The target was an ArnR1-like winged helix-turn-helix domain-containing protein from Nitrososphaerota, possibly just one domain of it: MQREEKVRNRSKLDIIYDILASATGGVRKTHIMSRANLSSEQMNFYFNTLLHHSLLDAEKDSDDNLVYRTTQKGIKFLHCCAQIKSLIAPIVKVRTQGELLFL

The starting binder was a nanobody: QVQLQESGGGLVQAGGSLRLSCAASGRTLLILRMGWFRQAPGKEREFVAAITMLDDITNYADSVKGRFTISRDNAKNTVYLQMNSLKPEDTAVYYCAAVVLGPRGGLTPYWGQGTQVTVSS

Folding the sequences together gives this model.
Amino acid sequence: MQREEKVRNRSKLDIIYDILASATGGVRKTHIMSRANLSSEQMNFYFNTLLHHSLLDAEKDSDDNLVYRTTQKGIKFLHCCAQIKSLIAPIVKVRTQGELLFL
Amino acid sequence: QVQLQESGGGLVQAGGSLRLSCAASGRTLLILRMGWFRQAPGKEREFVAAITMLDDITNYADSVKGRFTISRDNAKNTVYLQMNSLKPEDTAVYYCAAVVLGPRGGLTPYWGQGTQVTVSS
């Protein structure tokens, strides 16, 4: 039994987060699909949703290929998600140069 | 993914002021918060101040409240630490730090190389 073949289901918020975080620099749809491990049907659903709510924009690059970029509203969404998770997550302790960043 | 460069350290007389700057580069849109830590010789690195990058919520160590102010430039990904009424006890290397959002909501700290602040009597 190979554990890496047992993909855990993710919440819709986790998937949206991963898409928006991946697209902050502008990315092709196929890159996000591969990186977020999404089926074609999931891609269509999430991209349509994110474009509709203006969390993601489509643009053309210099080669006339579609590139998707997280909007300012999308960046705000990412930060809000992180803030919500920090309210219930344990304090992260990082042993770099001795001290902790409080969350 | 994120690089931080401090500047503005130096030697100052007690009661004086300095302004530290930290410029962030790289994947700066994913920076959740930035802040300052300091380390005096023989002591552990301690928190000084932090600011959230989206809505500018600030937090300060008790030892610096009322004397230090953290702020940032929305357009330039730069945070500042205005240090007033400096005391010899503020002498330390000051490190800029950033907390960066990663995949799956992970948080990754990044550190600058530090800038020396020396407050003489």
């Amino acid at each position: 039994m190979q554990r890496e073949e047992k993909v855990r289901n993710r919440s819709k918020l986790d998937i949206i987060y991963d898409i928006l975080a991946s697209a902050t620099g502008g990315v092709r749809k196929t890159h996000i699909m591969s990186r977020a491990n999404l089926s074609s049907e999931q891609m269509n659903f999430y991209f349509n949703t994110l474009l509709h709510h203006s969390l993601l924009d489509a643009e053309k690059d210099s080669d006339d290929n579609l590139v998707y970029r997280t909007t300012q509203k999308g960046i705000k969404f990412l930060h809000c998600c992180a803030q919500i998770k920090s309210l219930i997550a344990p304090i992260v302790k990082v042993r770099t140069q001795g001290e902790l960043l409080f969350l | 993914q994120v690089q931080l460069q401090e500047s503005g350290g130096g030697l100052v007389q007690a009661g004086g002021s300095l302004r530290l700057s930290c410029a962030a580069s790289g994947r700066t849109l994913l920076i959740l918060r930035m802040g300052w830590f300091r380390q005096a010789p023989g002591k552990e690195r301690e928190f000084v101040a932090a600011i959230t990058m989206l809505d500018d919520i600030t937090n300060y160590a008790d030892s610096v409240k009322g004397r230090f102010t953290i702020s940032r430039d929305n357009a330039k990904n730069t945070v500042y630490l205005q240090m007033n009424s400096l005391k010899p006890e503020d002498t330390a290397v000051y490190y800029c730090a950033a907390v960066v959002l990663g995949p799956r909501g992970g948080l990754t700290p990044y550190w600058g190389q530090g800038t020396q602040v020396t407050v003489s009597s």

The site comprised a helical face, including target Y17, D18, A21 and much of Q72 to K85, the nearby loop residue T24, and a tail rich in hydrophobic residues from V92 to L103. Numbering is sequential along each chain and follows no antibody scheme. All structures and outcomes here were predicted, not measured.

Each variant was compared with its parent, the best design so far. The starting nanobody could not be placed reliably on the target.

## Variant 1: CDR1 and CDR2

Together, the binder mutations R33->L and L54->I were predicted to be harmful. One removed a charge and the other moved a side-chain branch, but neither design had a reliable pose, so contacts offered no explanation. Both mutations were dropped.

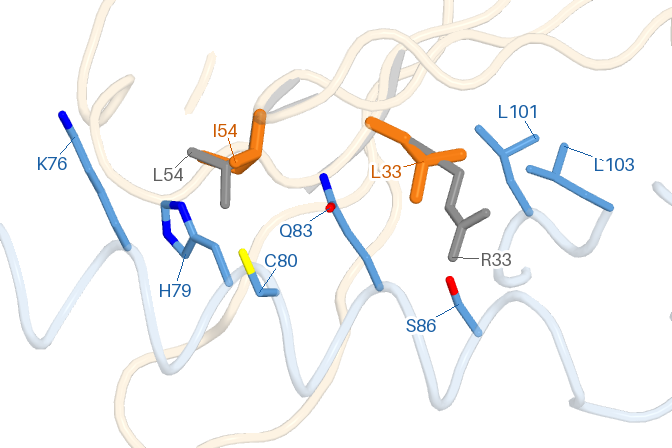
R33->L and L54->I near target H79, Q83 and L103, with the parent overlaid on the new pose (old side chains gray, new ones orange, target residues blue). Dashes in these pictures mark polar contacts in a single prediction; the discussion ignores those that don't recur across predictions.

## Variant 2: position 101

L101->M, in CDR3, was predicted to be helpful and was kept. A credible pose emerged, with binder M101 against target L78, H79 and A82. Unbranched methionine may have fitted this helical surface more easily than leucine.

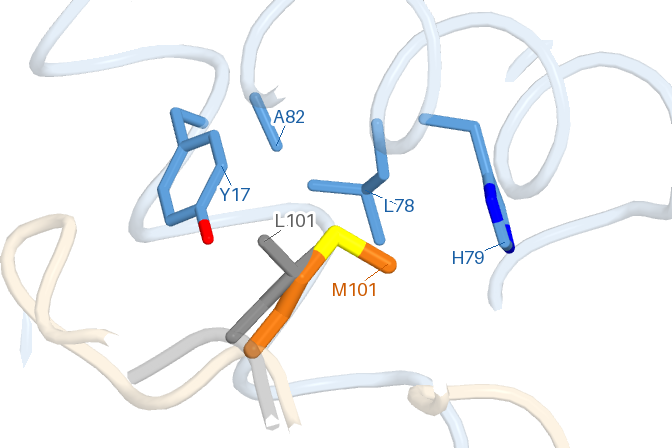
L101->M beside target Y17, L78, H79 and A82.

## Variant 3: aspartate and proline

L32->D in CDR1 with G102->P in CDR3 was predicted to be harmless, but brought no gain, and the parent stayed. Binder D32 retained leucine's contact with target A82 and added a hydrogen bond to target H79. Binder P102 formed a backbone hydrogen bond to target Y17, which glycine had only grazed. The pose shifted, however, and losses such as binder L29's backbone bond to target H79 may have offset these gains.

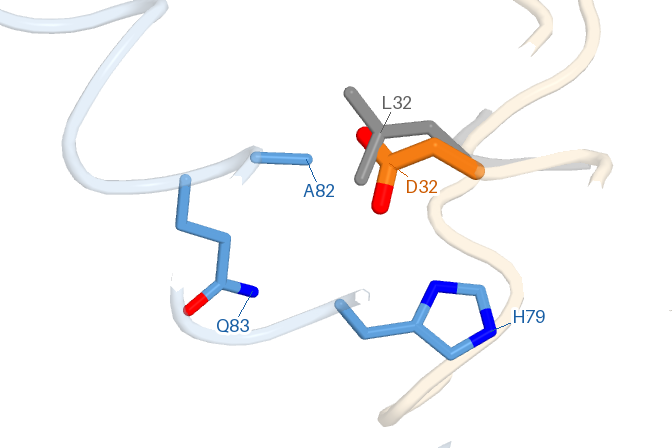
L32->D beside target H79, A82 and Q83.

## Variant 4: position 102

Alone, G102->P was predicted to be harmful and was discarded. Binder G102 had hardly met target Y17, yet replacing it left no dependable pose. Proline may have restricted a backbone that needed freedom, a cost that L32->D had apparently compensated for.

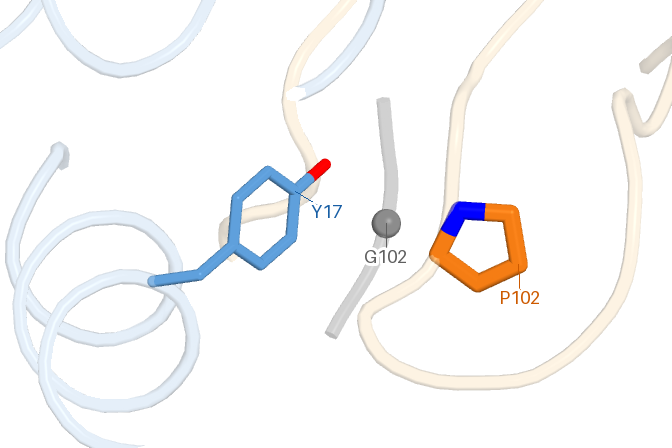
G102->P beside target Y17.

## Variant 5: two CDR1 positions

R27->Q and L32->F were jointly predicted to be helpful, giving the next parent. Binder F32 extended leucine's contact with target A82 to Q83 and S86, while position 27 lost its faint contact with target A21 and T24. The aromatic ring plausibly covered more of the helix, though neither mutation was tested alone.

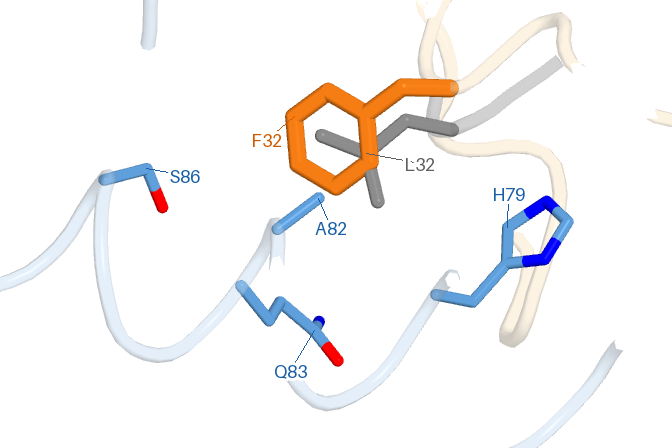
L32->F beside target H79, A82, Q83 and S86.

## Variant 6: two methionines

M34->V in CDR1 and M101->P in CDR3 were predicted to be very helpful, and both were carried forward. Binder V34 brushed target L103, where methionine had made no steady contact. Binder P101 held target L78 and H79 but gave up A82.

As the pose shifted, binder Q27 hydrogen-bonded to the backbone of target T24, and binder L29 and L30 settled against target Q72 and I75, respectively. Proline may have preorganized CDR3, or valine may have reseated CDR1; their contributions could not be separated.

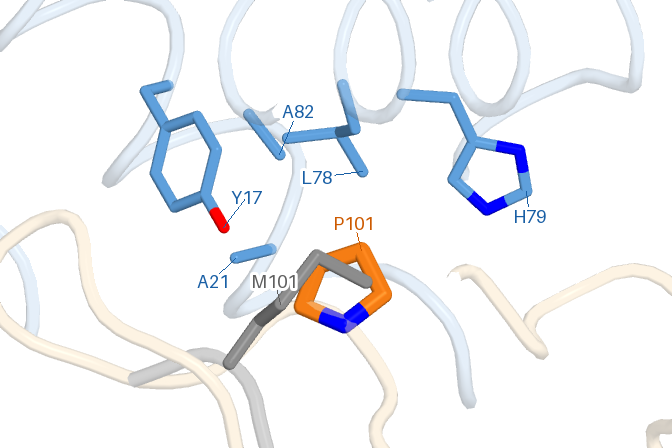
M101->P among target Y17, A21, L78, H79 and A82.

## Variant 7: two CDR3 positions

The pairing of G102->L and P109->V was predicted to be harmful and was rejected. Despite its bulk, binder L102 still only skimmed target Y17 and A21, and binder V109 met target V94 as proline had. Binder Q27 lost its bond to target T24, and binder P101 its packing against target H79, suggesting that the loop's shape had been disturbed.

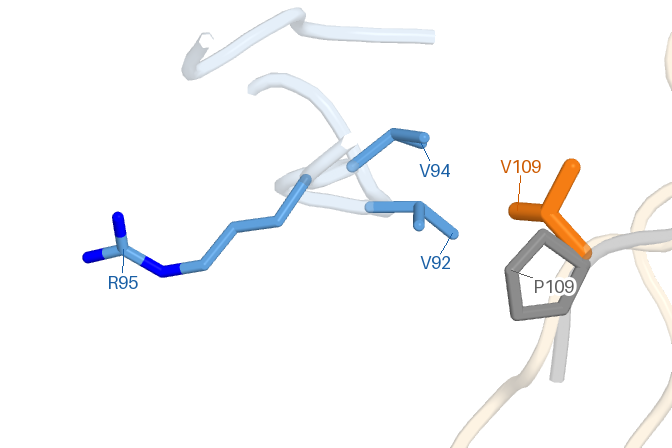
P109->V beside target V92, V94 and R95.

## Variant 8: aliphatic exchanges

I31->V in CDR1 and L54->I in CDR2 were predicted to be harmless, leaving the parent in place. Binder residue 31 remained at the fringe of target H79. Binder I54 kept target C80 and Q83 but lost K76, so that contact appeared dispensable here.

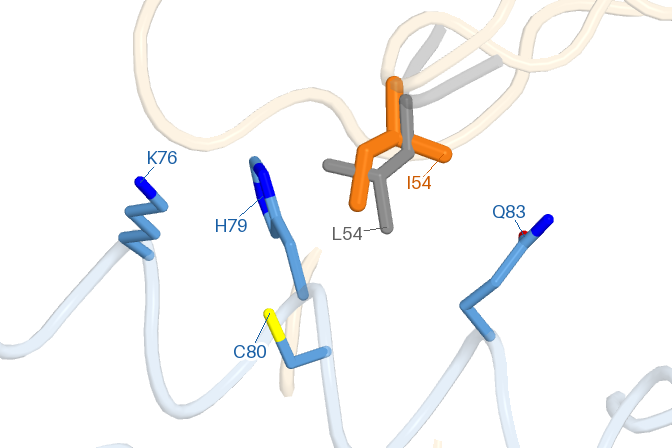
L54->I beside target K76, H79, C80 and Q83.

## Variant 9: CDR2 and CDR3

Combining M53->L with G105->A was predicted to make little difference, and neither was kept. Binder residue 53 had no lasting target contact in either form. Binder A105 preserved glycine's backbone hydrogen bonds to target D18 and K85 and added packing against target D14, without evident benefit.

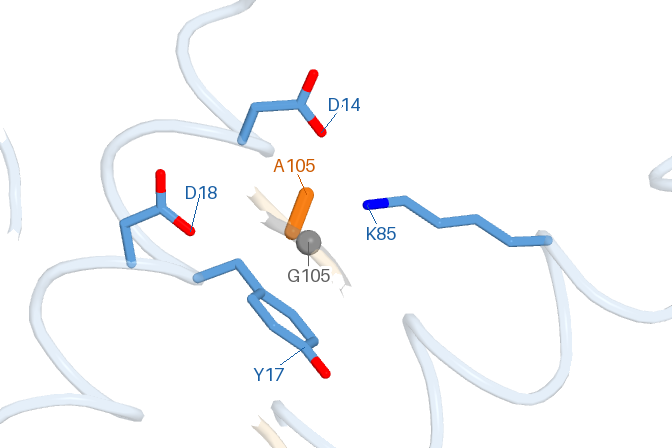
G105->A among target D14, Y17, D18 and K85.

## Variant 10: position 105

By itself, G105->A was predicted to be harmless and was not adopted. The same backbone bonds and target D14 contact appeared, and binder P101 again reached target Y17. Position 105 seemed to work through its backbone, with room for a methyl group but no need of one.

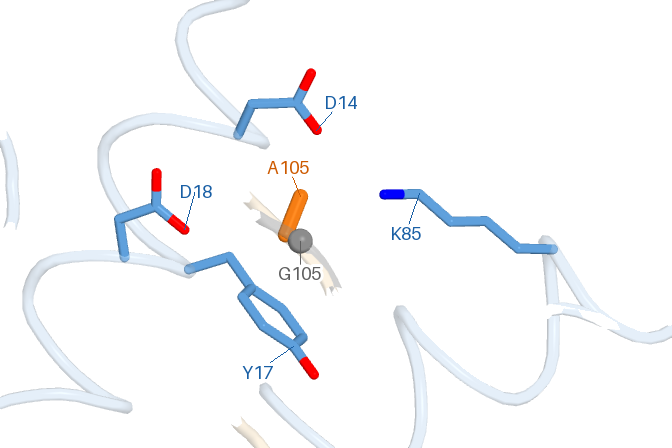
G105->A with target D14, Y17, D18 and K85.

## Variant 11: lysine and alanine

L29->K in CDR1, together with G105->A, was predicted to be neutral, so the parent stood. Binder L29 had rested on target Q72, whereas lysine only grazed target Q72, I75 and H79. The alanine behaved as before, and binder L54 lost target C80 at no apparent net cost.

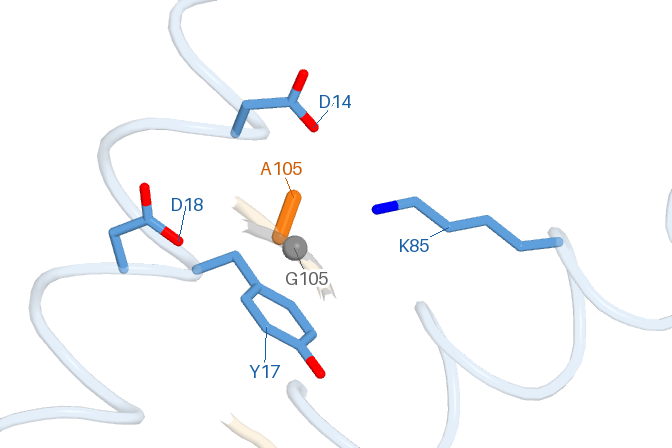
G105->A near target D14, Y17, D18 and K85.

## Variant 12: positions 33 and 106

R33->K in CDR1 with G106->V in CDR3 was predicted to be very harmful, and both were dropped. Lysine kept the charge but traded target L103 for F102. Valine lost glycine's backbone hydrogen bond to target Y17, and the pose shifted. A branched residue may have been unable to adopt glycine's conformation, although the loss of arginine could also have been responsible.

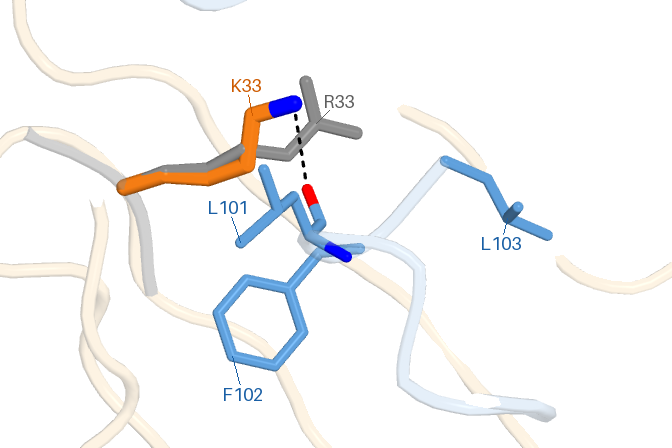
R33->K near target L101, F102 and L103, with the parent overlaid on the new pose.

## Variant 13: positions 31 and 109

Made together, I31->A in CDR1 and P109->L in CDR3 were predicted to be strongly harmful and were discarded. The contacts did not explain this: binder A31 turned a glancing contact with target H79 into a backbone hydrogen bond, and binder L109 still lay against target V94. Proline's rigidity or isoleucine's bulk may have supported the loops internally.

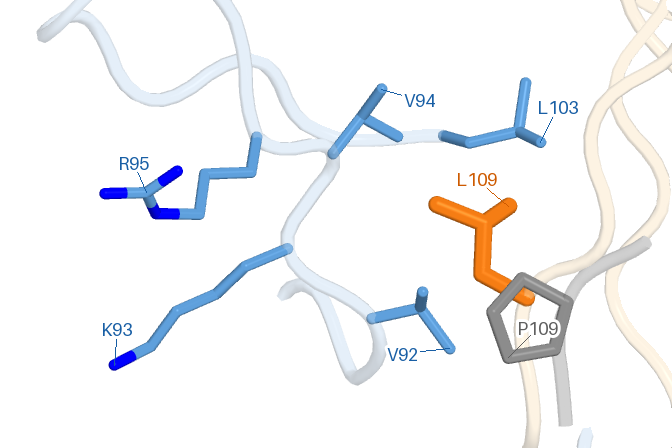
P109->L beside target V92, K93, V94, R95 and L103.

## Variant 14: positions 54 and 101

L54->F in CDR2 and the reversion P101->L in CDR3 were predicted to be very harmful, and the parent was retained. Binder F54 exchanged target K76 for H79, and binder L101 added target A82. Meanwhile, binder Q27, L29 and L30 lost the contacts gained in variant 6. This fitted a role for proline in positioning the binder, but crowding by phenylalanine was also possible.

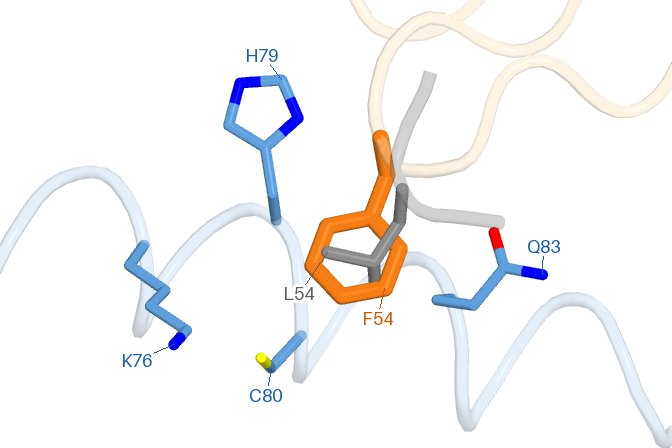
L54->F beside target K76, H79, C80 and Q83.

## Variant 15: position 29

On its own, L29->K was predicted to be harmless, though it did not displace the parent. Packing against target Q72 again gave way to light contacts, suggesting that this CDR1 position did not require a hydrophobic side chain.

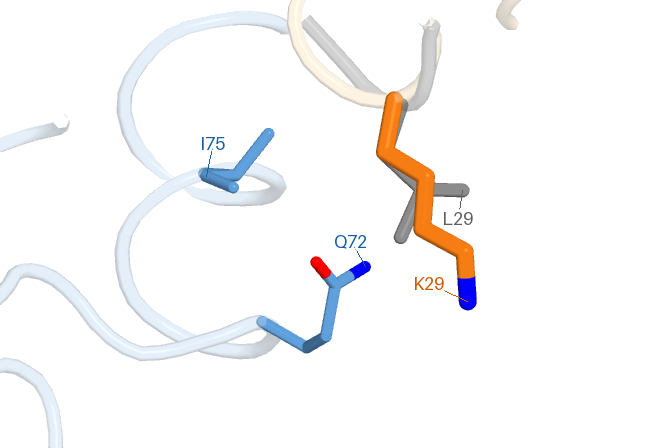
L29->K beside target Q72 and I75.

## Variant 16: positions 31 and 33

The CDR1 pair I31->L and R33->Q was predicted to be harmful and was not kept. Binder residue 31 still scarcely reached target H79, while binder Q33 moved from target L103 to F102. In the shifted pose, the binder's framework F37 left target L101 and L103 for L100. Arginine may have helped keep the target's tail in register, although it was never replaced alone.

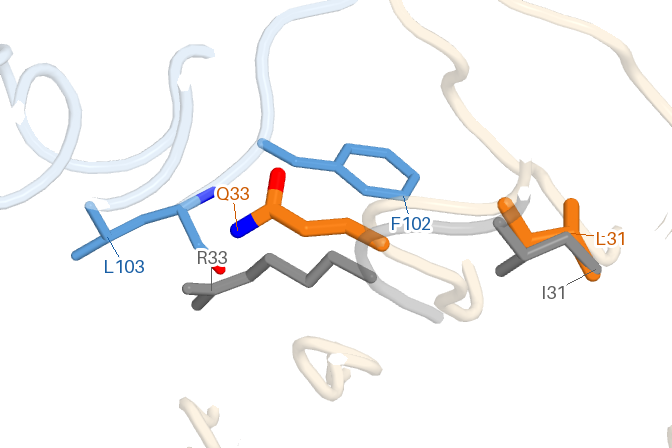
R33->Q and I31->L with target F102 and L103.

## The resulting design

Variant 6 was the best overall, carrying R27->Q, L32->F, M34->V and L101->P relative to the start: QVQLQESGGGLVQAGGSLRLSCAASGQTLLIFRVGWFRQAPGKEREFVAAITMLDDITNYADSVKGRFTISRDNAKNTVYLQMNSLKPEDTAVYYCAAVVPGPRGGLTPYWGQGTQVTVSS

It was predicted to be far better than the starting nanobody, with an interface modelled at moderate confidence.

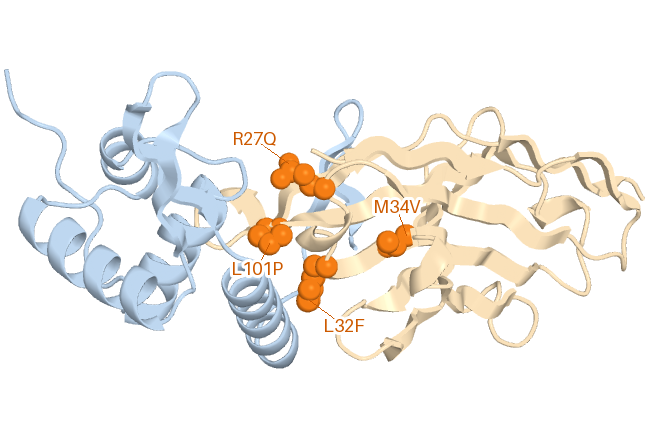
The final complex, with the target pale blue, the binder pale orange and side chains that differ from the start as orange spheres.

On the target's helical face, the predictions favored nonpolar binder residues: L30, aromatic F32 and compact P101 around target H79, and leucine or isoleucine at 54 against target C80 and Q83. Hydrogen bonds completed this surface, from binder Q27 and D55 to target T24 and Q83, and from the backbone of binder residues 104 to 106 to target Y17, D18 and K85. Along the target's tail, they favored the binder's long R33 and R45 with hydrophobic F37, V99, L107, P109 and W111.

Binder positions 29, 53 and 105 tolerated the substitutions tried. The predictions disfavored proline at 102 and, on evidence from paired mutations only, the replacement of binder R33, P101, G106 or P109. Preserving loop shape appeared to matter more than adding contacts.